# Antibody variants against a thioredoxin domain-containing protein

The surface that the antibody covers on its target, a thioredoxin domain-containing protein from Pseudomonadota, is made mostly of loops and the helices beside them. It includes a tryptophan, a cysteine and threonines on one stretch of chain, and several arginines nearby. The binder is an Fv, the paired variable domains of a heavy and a light chain. All structures and binding effects described here are computed, and none has been measured in a laboratory.

Target sequence: MNRRTFLITSTAAAVALPAFAGSIDYTPGLVDRHLAAGDTVFLDFTTQWCTTCNAQKRVLGKLKGQNPAYEQNIVFITVDYDDYRRDPLTVGLNIPRRSTLVALKGDKELGRIVAGTSTAQIQGLMDAALSASVA

Starting design: VH: EVQLVQSGAEVKKPGASVKVSCKASGYTFTYYFMHWVRQAPGQGLEWIGGIDPENGDTVYRRKFQGRVTMTADTSTSTVYMELSSLRSEDTAVYYCAREGLNVILDVWGQGTLVTVSS VL: DVQVTQSPSSLSASVGDRVTITCRSSQSLDDGDGDIWLSWYLHKPGKAPQLLIYEASKRASGVPDRFSGSGSGTDFTLTISSLQPEDFATYYCMQRYRKTLTFGQGTKVEIK

Backbone model:
């Protein structure tokens, strides 16, 4: 058996950049790793074919375009609520439904929005995350 | 101003295909689902299917599965519906409609009459 | 597939009458989130449908207060408290369950 662990040496050094223009797709452990690294994390619990989720995405995209500091200082993560409804992250945060936005830093929840779509509401949560990220 | 502008009336023979276009303007095209709804003479409104323009994902009413294809072109902000193997009962006015907040069809195209006759 | 049945299929009424139209779904519209995606539309020949009621009971912007919606579970109603001459039309309920939309078969309201 001469197949040594070539799989280890085949790590692609060409790291595909995560989706910095929008959001990183959640996989188990991702949020914990970022929080342990000291990052401020902004979670979007969403499903496909969700009108409220799309309204929230419109506001987030507009705000990110108006102030680059959000994406420079906050890790945005999209959590598919249908796939991860029972995941320890979702259950541990007591996420009540799709269209839930949550900001985290360290072991602290900075705030959340459940089904809200107003620019003022969403900007308030993003600003709280931004303030925590630079403190 | 938000608008949906559809292609013009079509006359087709049984067994042919028709492709209807719906050009969107006045909003961010990829942020809203688009639906197609038809009304045959003397009949009610009938949902055909929908498309998410962001990723091209589609859902079709079961009775149209296999005969309908919906596509979106983000460069022209246009949704297309193609219906194949046309029959006389496919004669109808076909509407595109945008799904707005709270799952309402808030903006409708002007309608496209498709007539299927031998 | 979810079935949606409206009743009556048609009715005749006079100006000033109270009109009630019902919409019944073959299963609950709740898919676990508590949302009720049922809406009511007015449709006149040659025009696109016009939204009247969304989320079962909320009036759309610009809709007169004589229009009201109610219901839960599988049974929903549209009420026109005092019918006006412009209310002669066909009315449709529409509901969403998961990814699919379903219209009721329509109720034609004719004014004497």
């Amino acid at each position: 058996m001469n197949r040594r662990t070539f799989l280890i040496t085949s790590t692609a050094a060409a790291v595909a950049l995560p989706a910095f223009a929008g959001s990183i797709d959640y996989t188990p452990g991702l949020v914990d790793r970022h929080l342990a690294a000291g990052d401020t994390v902004f979670l979007d619990f969403t499903t496909q074919w969700c009108t409220t989720c799309n309204a929230q995405k419109r506001v987030l995209g507009k705000l990110k375009g108006q102030n680059p500091a959000y994406e420079q200082n906050i890790v945005f993560i999209t959590v598919d609520y249908d796939d991860y409804r029972r995941d320890p992250l979702t259950v541990g945060l007591n996420i009540p439904r799709r269209s839930t936005l949550v900001a985290l830093k360290g072991d602290k929840e900075l705030g959340r929005i459940v089904a809200g779509t107003s620019t003022a509401q969403i900007q308030g949560l993003m600003d709280a995350a931004l303030s925590a990220s630079v403190a | 101003e938000v608008q949906l502008v559809q292609s013009g009336a079509e006359v087709k023979k049984p067994g042919a295909s028709v492709k209807v276009s719906c050009k969107a303007s006045g909003y961010t095209f990829t942020y809203y689902f688009m639906h197609w709804v038809r009304q045959a003479p003397g009949q009610g409104l009938e949902w055909i299917g929908g498309i998410d323009p962001e990723n091209g994902d589609t859902v079709y009413r079961r009775k149209f599965q296999g005969r309908v294809t919906m596509t979106a072109d983000t460069s022209t902000s246009t949704v297309y519906m193609e219906l194949s193997s046309l029959r006389s009962e496919d004669t109808a006015v076909y509407y595109c409609a945008r799904e707005g907040l709270n799952v309402i069809l808030d903006v409708w195209g002007q309608g496209t009459l498709v007539t299927v006759s031998s | 597939d979810v079935q949606v049945t409206q009743s009556p299929s048609s009715l005749s009424a006079s100006v000033g009458d109270r009109v009630t139209i019902t919409c019944r779904s073959s299963q609950s519209l709740d898919d676990g989130d508590g949302d009720i995606w049922l809406s009511w539309y007015l449709h006149k020949p040659g025009k696109a449908p016009q939204l009247l009621i969304y989320e079962a009971s909320k009036r759309a912007s610009g809709v007169p207060d004589r229009f009201s919606g109610s219901g839960s579970g599988t049974d929903f109603t549209l009420t026109i408290s005092s019918l006006q001459p412009e209310d002669f039309a066909t009315y449709y309920c529409m509901q969403r369950y998961r990814k699919t939309l379903t219209f009721g078969q329509g109720t034609k309201v004719e004014i004497k």

Residues are numbered sequentially along each chain, not by an antibody convention. Binder residues are marked heavy or light, and all others belong to the target. Each mutant is made from the running best and compared with it.

## Light W to D at position 37

Light W37, in CDR-L1, only grazes target R98. With aspartate in its place, predicted affinity increases greatly, and the mutant becomes the running best. Light D37 forms a salt bridge with R98, which light D33 gives up, and heavy-chain contacts rearrange around W49 and T51. A carboxylate probably complements this arginine better than a loosely placed indole ring does.

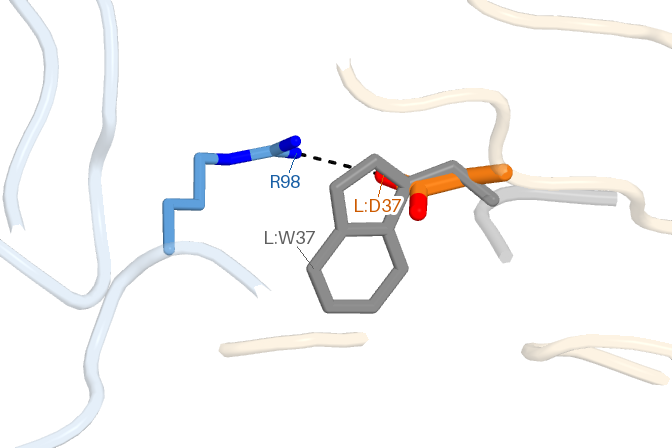
Light W to D at position 37 is shown beside R98, with the old side chain gray, the new one orange and the target blue. In every panel, a dashed line is a polar contact in that particular model; the text counts only contacts that most of the models share.

## Light K to L at position 99

Light K99, in CDR-L3, lies against target W49. Leucine here is predicted to be severely damaging, and the lysine stays. The mutant cannot be placed reliably on the target, so its contacts are unknown. A long, flexible, positive side chain may suit the tryptophan ring in a way that a shorter, branched hydrocarbon cannot.

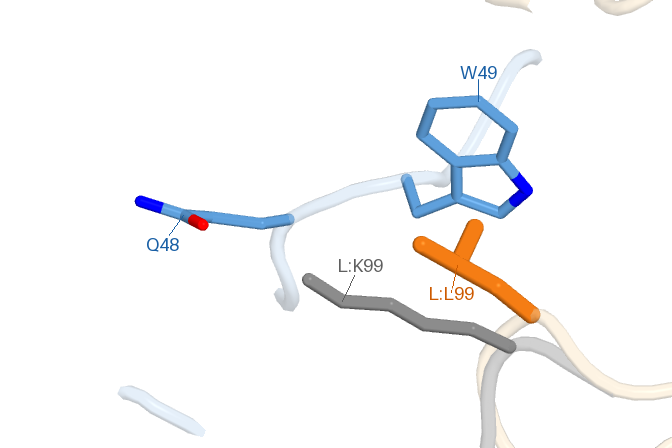
Light K to L at position 99 is shown with target Q48 and W49.

## Heavy G to S at position 100

Heavy G100, in CDR-H3, makes marginal contact with target T51. The serine mutant underperforms badly in silico and is dropped. No dependable model of the complex emerges. The loop may need the backbone freedom of glycine, or may lack room for even a small side chain.

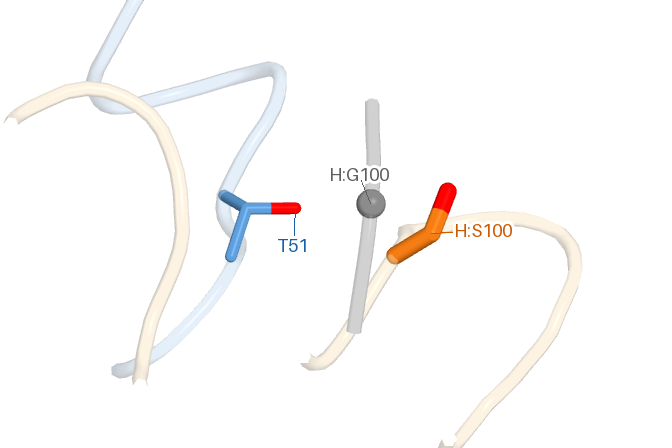
Heavy G to S at position 100 is shown next to target T51.

## Light R to M at position 96

Light R96, in CDR-L3, hydrogen-bonds to the backbone of target W49 but sits near the like charge of target R98. Predicted affinity decreases sharply with methionine, so the arginine is retained. The mutant's binding geometry is uncertain. Its side chain cannot donate the hydrogen bond, a loss that plausibly outweighs any relief from repulsion.

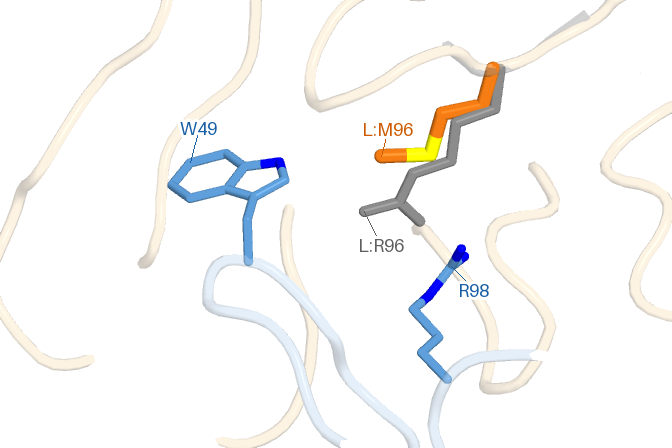
Light R to M at position 96 is shown with target W49 and R98.

## Light R to N at position 96

The same arginine, with its bond to the W49 backbone, is next exchanged for a neutral, polar residue. This change is predicted to be highly damaging and is discarded. Again the complex has no trustworthy model. Asparagine can donate hydrogen bonds, but it may be too short to make this one.

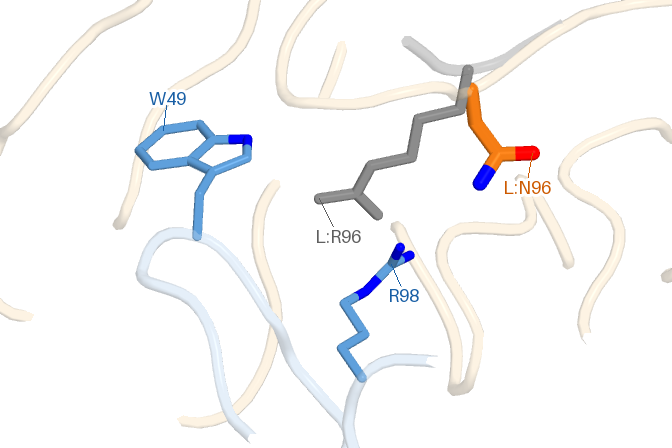
Light R to N at position 96 is shown with target W49 and R98.

## Heavy D to E at position 52

Heavy D52, in CDR-H2, rests against target W49. The glutamate mutant underperforms the running best by a wide margin in silico and is set aside. Its placement on the target is unresolved. Because the charge is the same, the extra length is the likely problem, perhaps through crowding near the tryptophan.

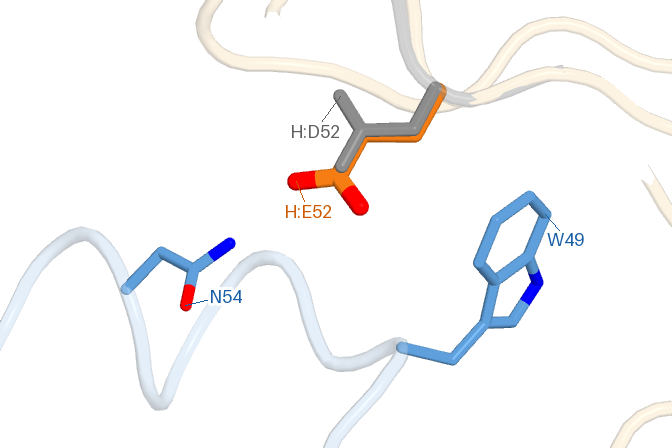
Heavy D to E at position 52 is shown with target W49 and N54.

## Heavy N to E at position 102 and light G to D at position 34

Heavy N102, in CDR-H3, sits against target T52 and hydrogen-bonds to T52, R97 and the backbone of A115. Light G34, in CDR-L1, just brushes R85. Together the changes are predicted to be tolerated, with no clear gain, and neither is kept.

Heavy E102 trades the hydrogen-bond network for a salt bridge with R97, while light D34 bonds backbone to backbone with P96. Some heavy-chain contacts with W49 and T51 disappear, although heavy G100 gains a backbone bond to T51. The gains and losses may roughly cancel.

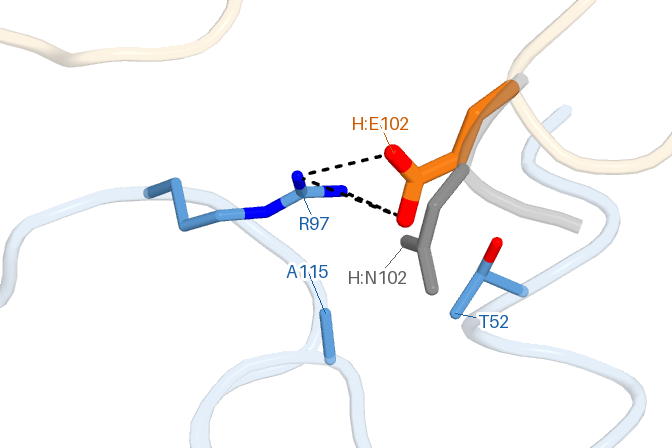
Heavy N to E at position 102 is shown with target T52, R97 and A115.

## Light D to E at position 37

Light D37 holds a salt bridge with target R98. Lengthening it to glutamate leaves predicted affinity essentially unchanged, and the aspartate remains. Light E37 makes the same bridge, which suggests that charge matters more here than exact reach.

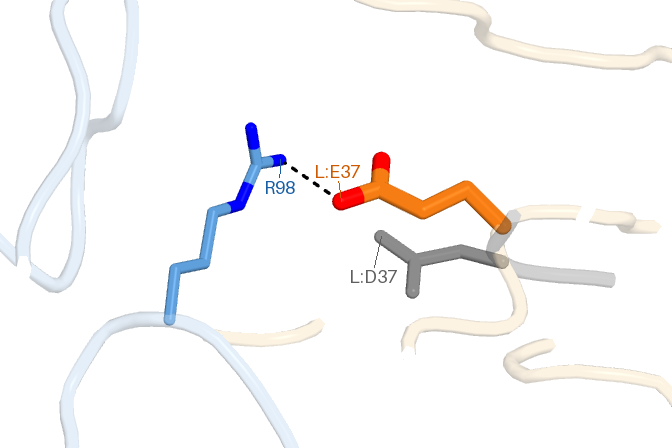
Light D to E at position 37 is shown beside target R98.

## Light D to Y at position 31

Light D31, in CDR-L1, has only glancing contact with target R86 in the running best. Tyrosine is predicted to be tolerated but brings no clear benefit and is not adopted. Its ring lies against R85 and R86, and light D35 gains a backbone bond with P96. These additions may be offset as light K58 comes near the like charge of R97 and heavy D52 loses contact with W49.

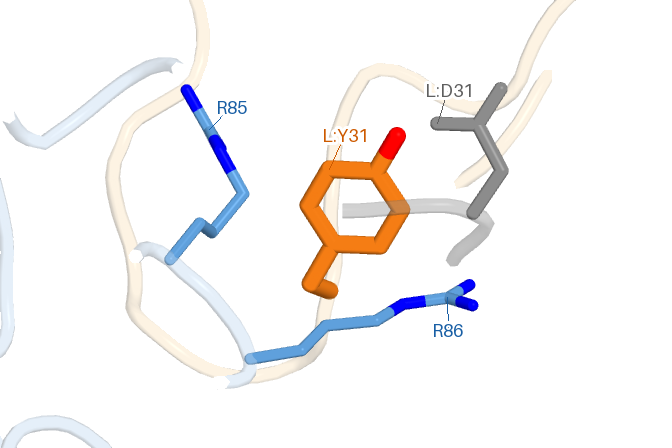
Light D to Y at position 31 is shown with target R85 and R86.

## Light I to Y at position 36

Light I36, in CDR-L1, has no persistent contact with the target. The tyrosine mutant outperforms in silico and takes over as the running best. Light Y36 packs against R97, and light R96 settles against W49. The broad aromatic ring probably offers R97 a surface that isoleucine cannot extend far enough to provide.

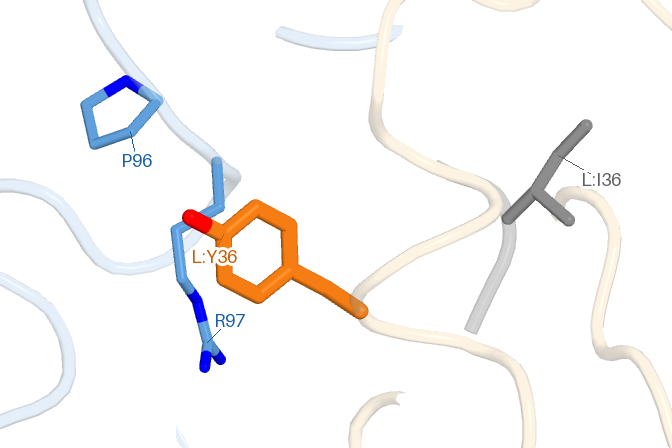
Light I to Y at position 36 is shown with target P96 and R97.

## Heavy I to Y at position 51 and light R to V at position 96

Heavy I51, in CDR-H2, scarcely meets target W49, whereas light R96 lies against that residue and bonds to its backbone. Predicted affinity decreases steeply for the double mutant, which is rejected. No reliable bound arrangement is found. Valine cannot supply the arginine's hydrogen bond, in keeping with the earlier losses at this position, but the bulky tyrosine may also contribute.

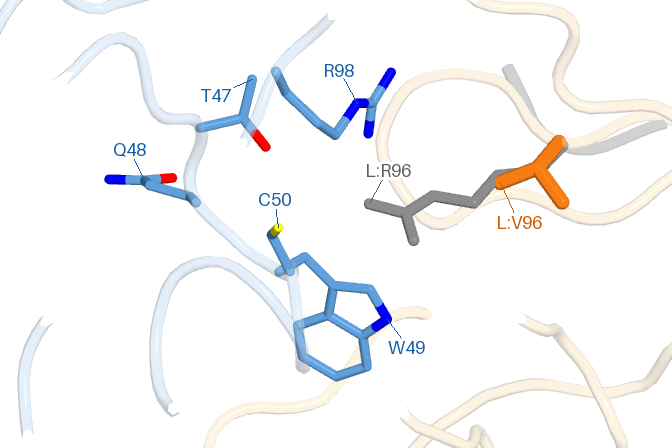
Light R to V at position 96 is shown with target T47 to C50 and R98.

## Light R to Y at position 96 and light K to N at position 99

Both CDR-L3 residues pack against target W49, with light R96 bonding to its backbone and light K99 to Q48. Replacing the two is predicted to be very damaging, and the running best stands. The new contacts cannot be assigned with confidence. Removing both long, positive side chains probably loosens the hold on this target loop, though their shares cannot be separated.

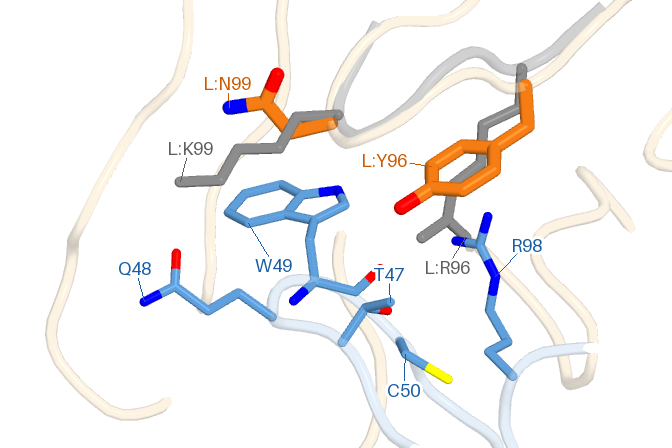
Light R to Y at position 96 and light K to N at position 99 are shown with target T47 to C50 and R98.

## Heavy N to E at position 102

Heavy N102, which links target T52, R97 and the A115 backbone, now changes alone. The mutant underperforms in silico, so the asparagine is kept. Heavy E102 only skims T52 and R97, and light R96 stops packing against W49.

The likely cost is the hydrogen-bond network, this time with no salt bridge in return. The earlier, tolerated mutant has light D34 and lacks light Y36, and either difference could account for the contrast.

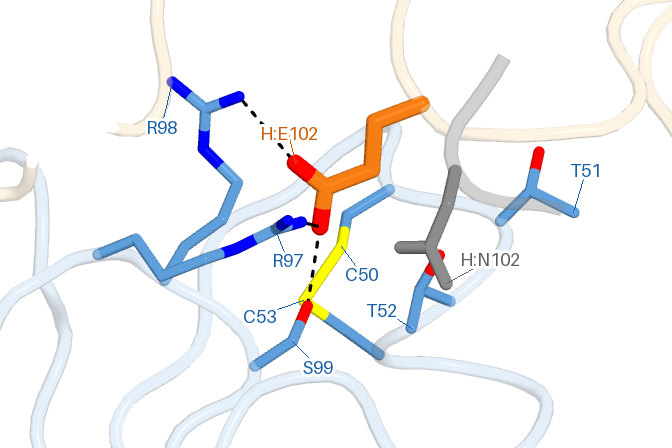
Heavy N to E at position 102 is shown with target C50 to C53 and R97 to S99.

## Heavy G to I at position 50 and heavy E to D at position 99

Heavy G50, in CDR-H2, hardly reaches target W49, while heavy E99, in CDR-H3, hydrogen-bonds to T51 through its backbone and side chain. Predicted affinity increases, and both changes enter the running best.

Heavy I50 packs against W49, and heavy D99 preserves the bonds to T51. Heavy F33 gains contact with T51 and heavy D57 with W49, while light R96 loses its packing on W49. Isoleucine may fill space beside the indole as the shorter acid draws T51 closer, but neither change is tested alone.

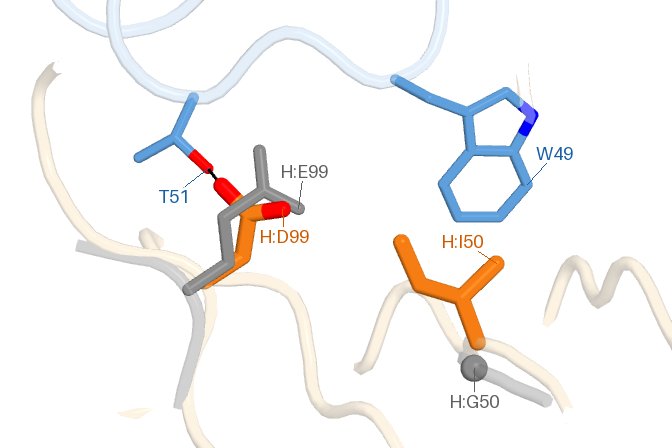
Heavy G to I at position 50 and heavy E to D at position 99 are shown with target W49 and T51.

## Heavy F to R at position 33 and heavy N to Y at position 102

Heavy F33, in CDR-H1, covers target W49, C50 and T51, and heavy N102 bonds to T52, R97 and A115. In silico, this mutant underperforms drastically and goes no further. It yields no credible bound structure. A charge in place of an aromatic packing surface, a large ring in a compact polar site, or both could be responsible.

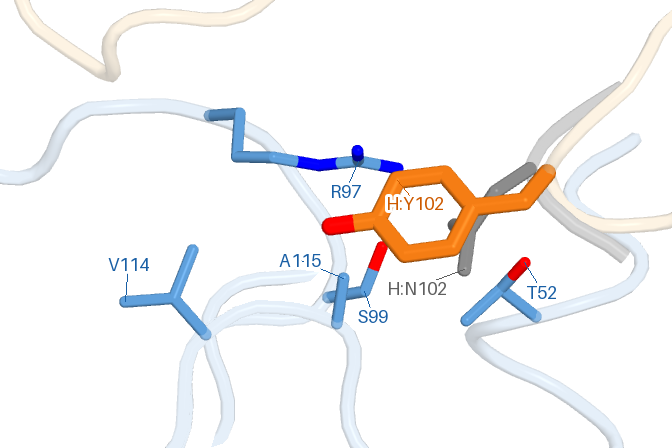
Heavy N to Y at position 102 is shown with target T52, R97, S99, V114 and A115.

## Light D to W at position 37

This change returns light D37, the salt-bridge partner of target R98, to its starting identity. The reversal is predicted to be damaging, and the aspartate stays. Light W37 does pack against R98 in this background, but that contact apparently does not make up for the lost charge pairing.

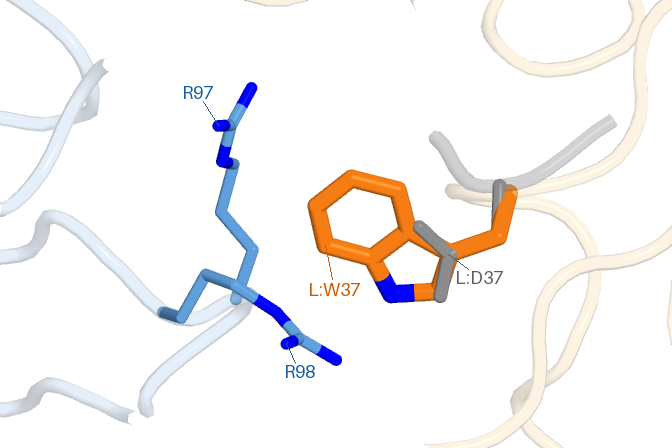
Light D to W at position 37 is shown with target R97 and R98.

## Heavy L to D at position 101 and light R to Y at position 96

Heavy L101, in CDR-H3, rests on target T51. Light R96 now bonds to the backbones of Q48 and W49 and lies against target R98. With both replaced, predicted affinity decreases greatly, and the running best is unchanged.

The binder shifts on the target. Heavy D101 hydrogen-bonds to T51 and T52, and light D33 gains a salt bridge with R97, but light Y96 makes no lasting contact, and heavy Y32 and heavy D99 lose their contacts with T51. The new polar bonds seem to be worth less than those displaced, although the loss cannot be assigned to either change alone.

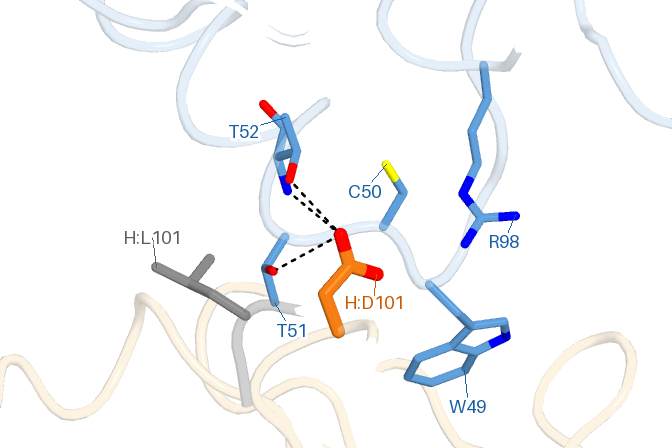
Heavy L to D at position 101 is shown with target W49 to T52 and R98.

## The final design

The best design overall carries light W to D at position 37, light I to Y at position 36, heavy G to I at position 50 and heavy E to D at position 99. It far outperforms the starting design in silico, and its interface is modelled with confidence.

Final design: VH: EVQLVQSGAEVKKPGASVKVSCKASGYTFTYYFMHWVRQAPGQGLEWIGIIDPENGDTVYRRKFQGRVTMTADTSTSTVYMELSSLRSEDTAVYYCARDGLNVILDVWGQGTLVTVSS VL: DVQVTQSPSSLSASVGDRVTITCRSSQSLDDGDGDYDLSWYLHKPGKAPQLLIYEASKRASGVPDRFSGSGSGTDFTLTISSLQPEDFATYYCMQRYRKTLTFGQGTKVEIK

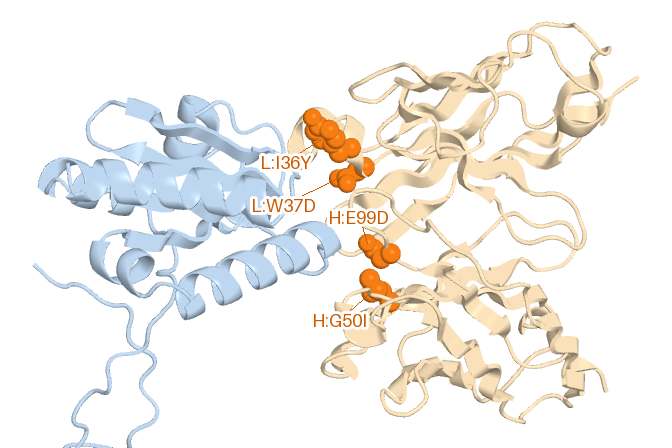
The whole final complex is shown with the target pale blue, the binder pale orange and the side chains that differ from the start as orange spheres.

## What this target wants from a binder

The predictions favor close packing around target W49, supplied by aromatic heavy F33, aliphatic heavy I50 and heavy V59, short heavy D52 and long light K99. They also favor arginine at light position 96, which reaches the backbone of that target loop despite a like charge nearby. Every mutant lacking it underperforms severely in silico.

At T51 and T52, the preferred CDR-H3 has a hydrogen-bonding acid at heavy position 99, glycine at heavy 100, leucine at heavy 101 and asparagine at heavy 102. At the target's arginines, the models favor an acid of either length at light position 37 to pair with R98, and tyrosine at light position 36 to lie against R97.

The single changes predicted to be worth avoiding are a longer acid at heavy 52, serine at heavy 100, glutamate at heavy 102, tryptophan at light 37, methionine or asparagine at light 96 and leucine at light 99. Added contacts, such as those near R85 and R86, do not by themselves raise predicted affinity, and the favored designs add theirs while keeping hold of the stretch from W49 to T52.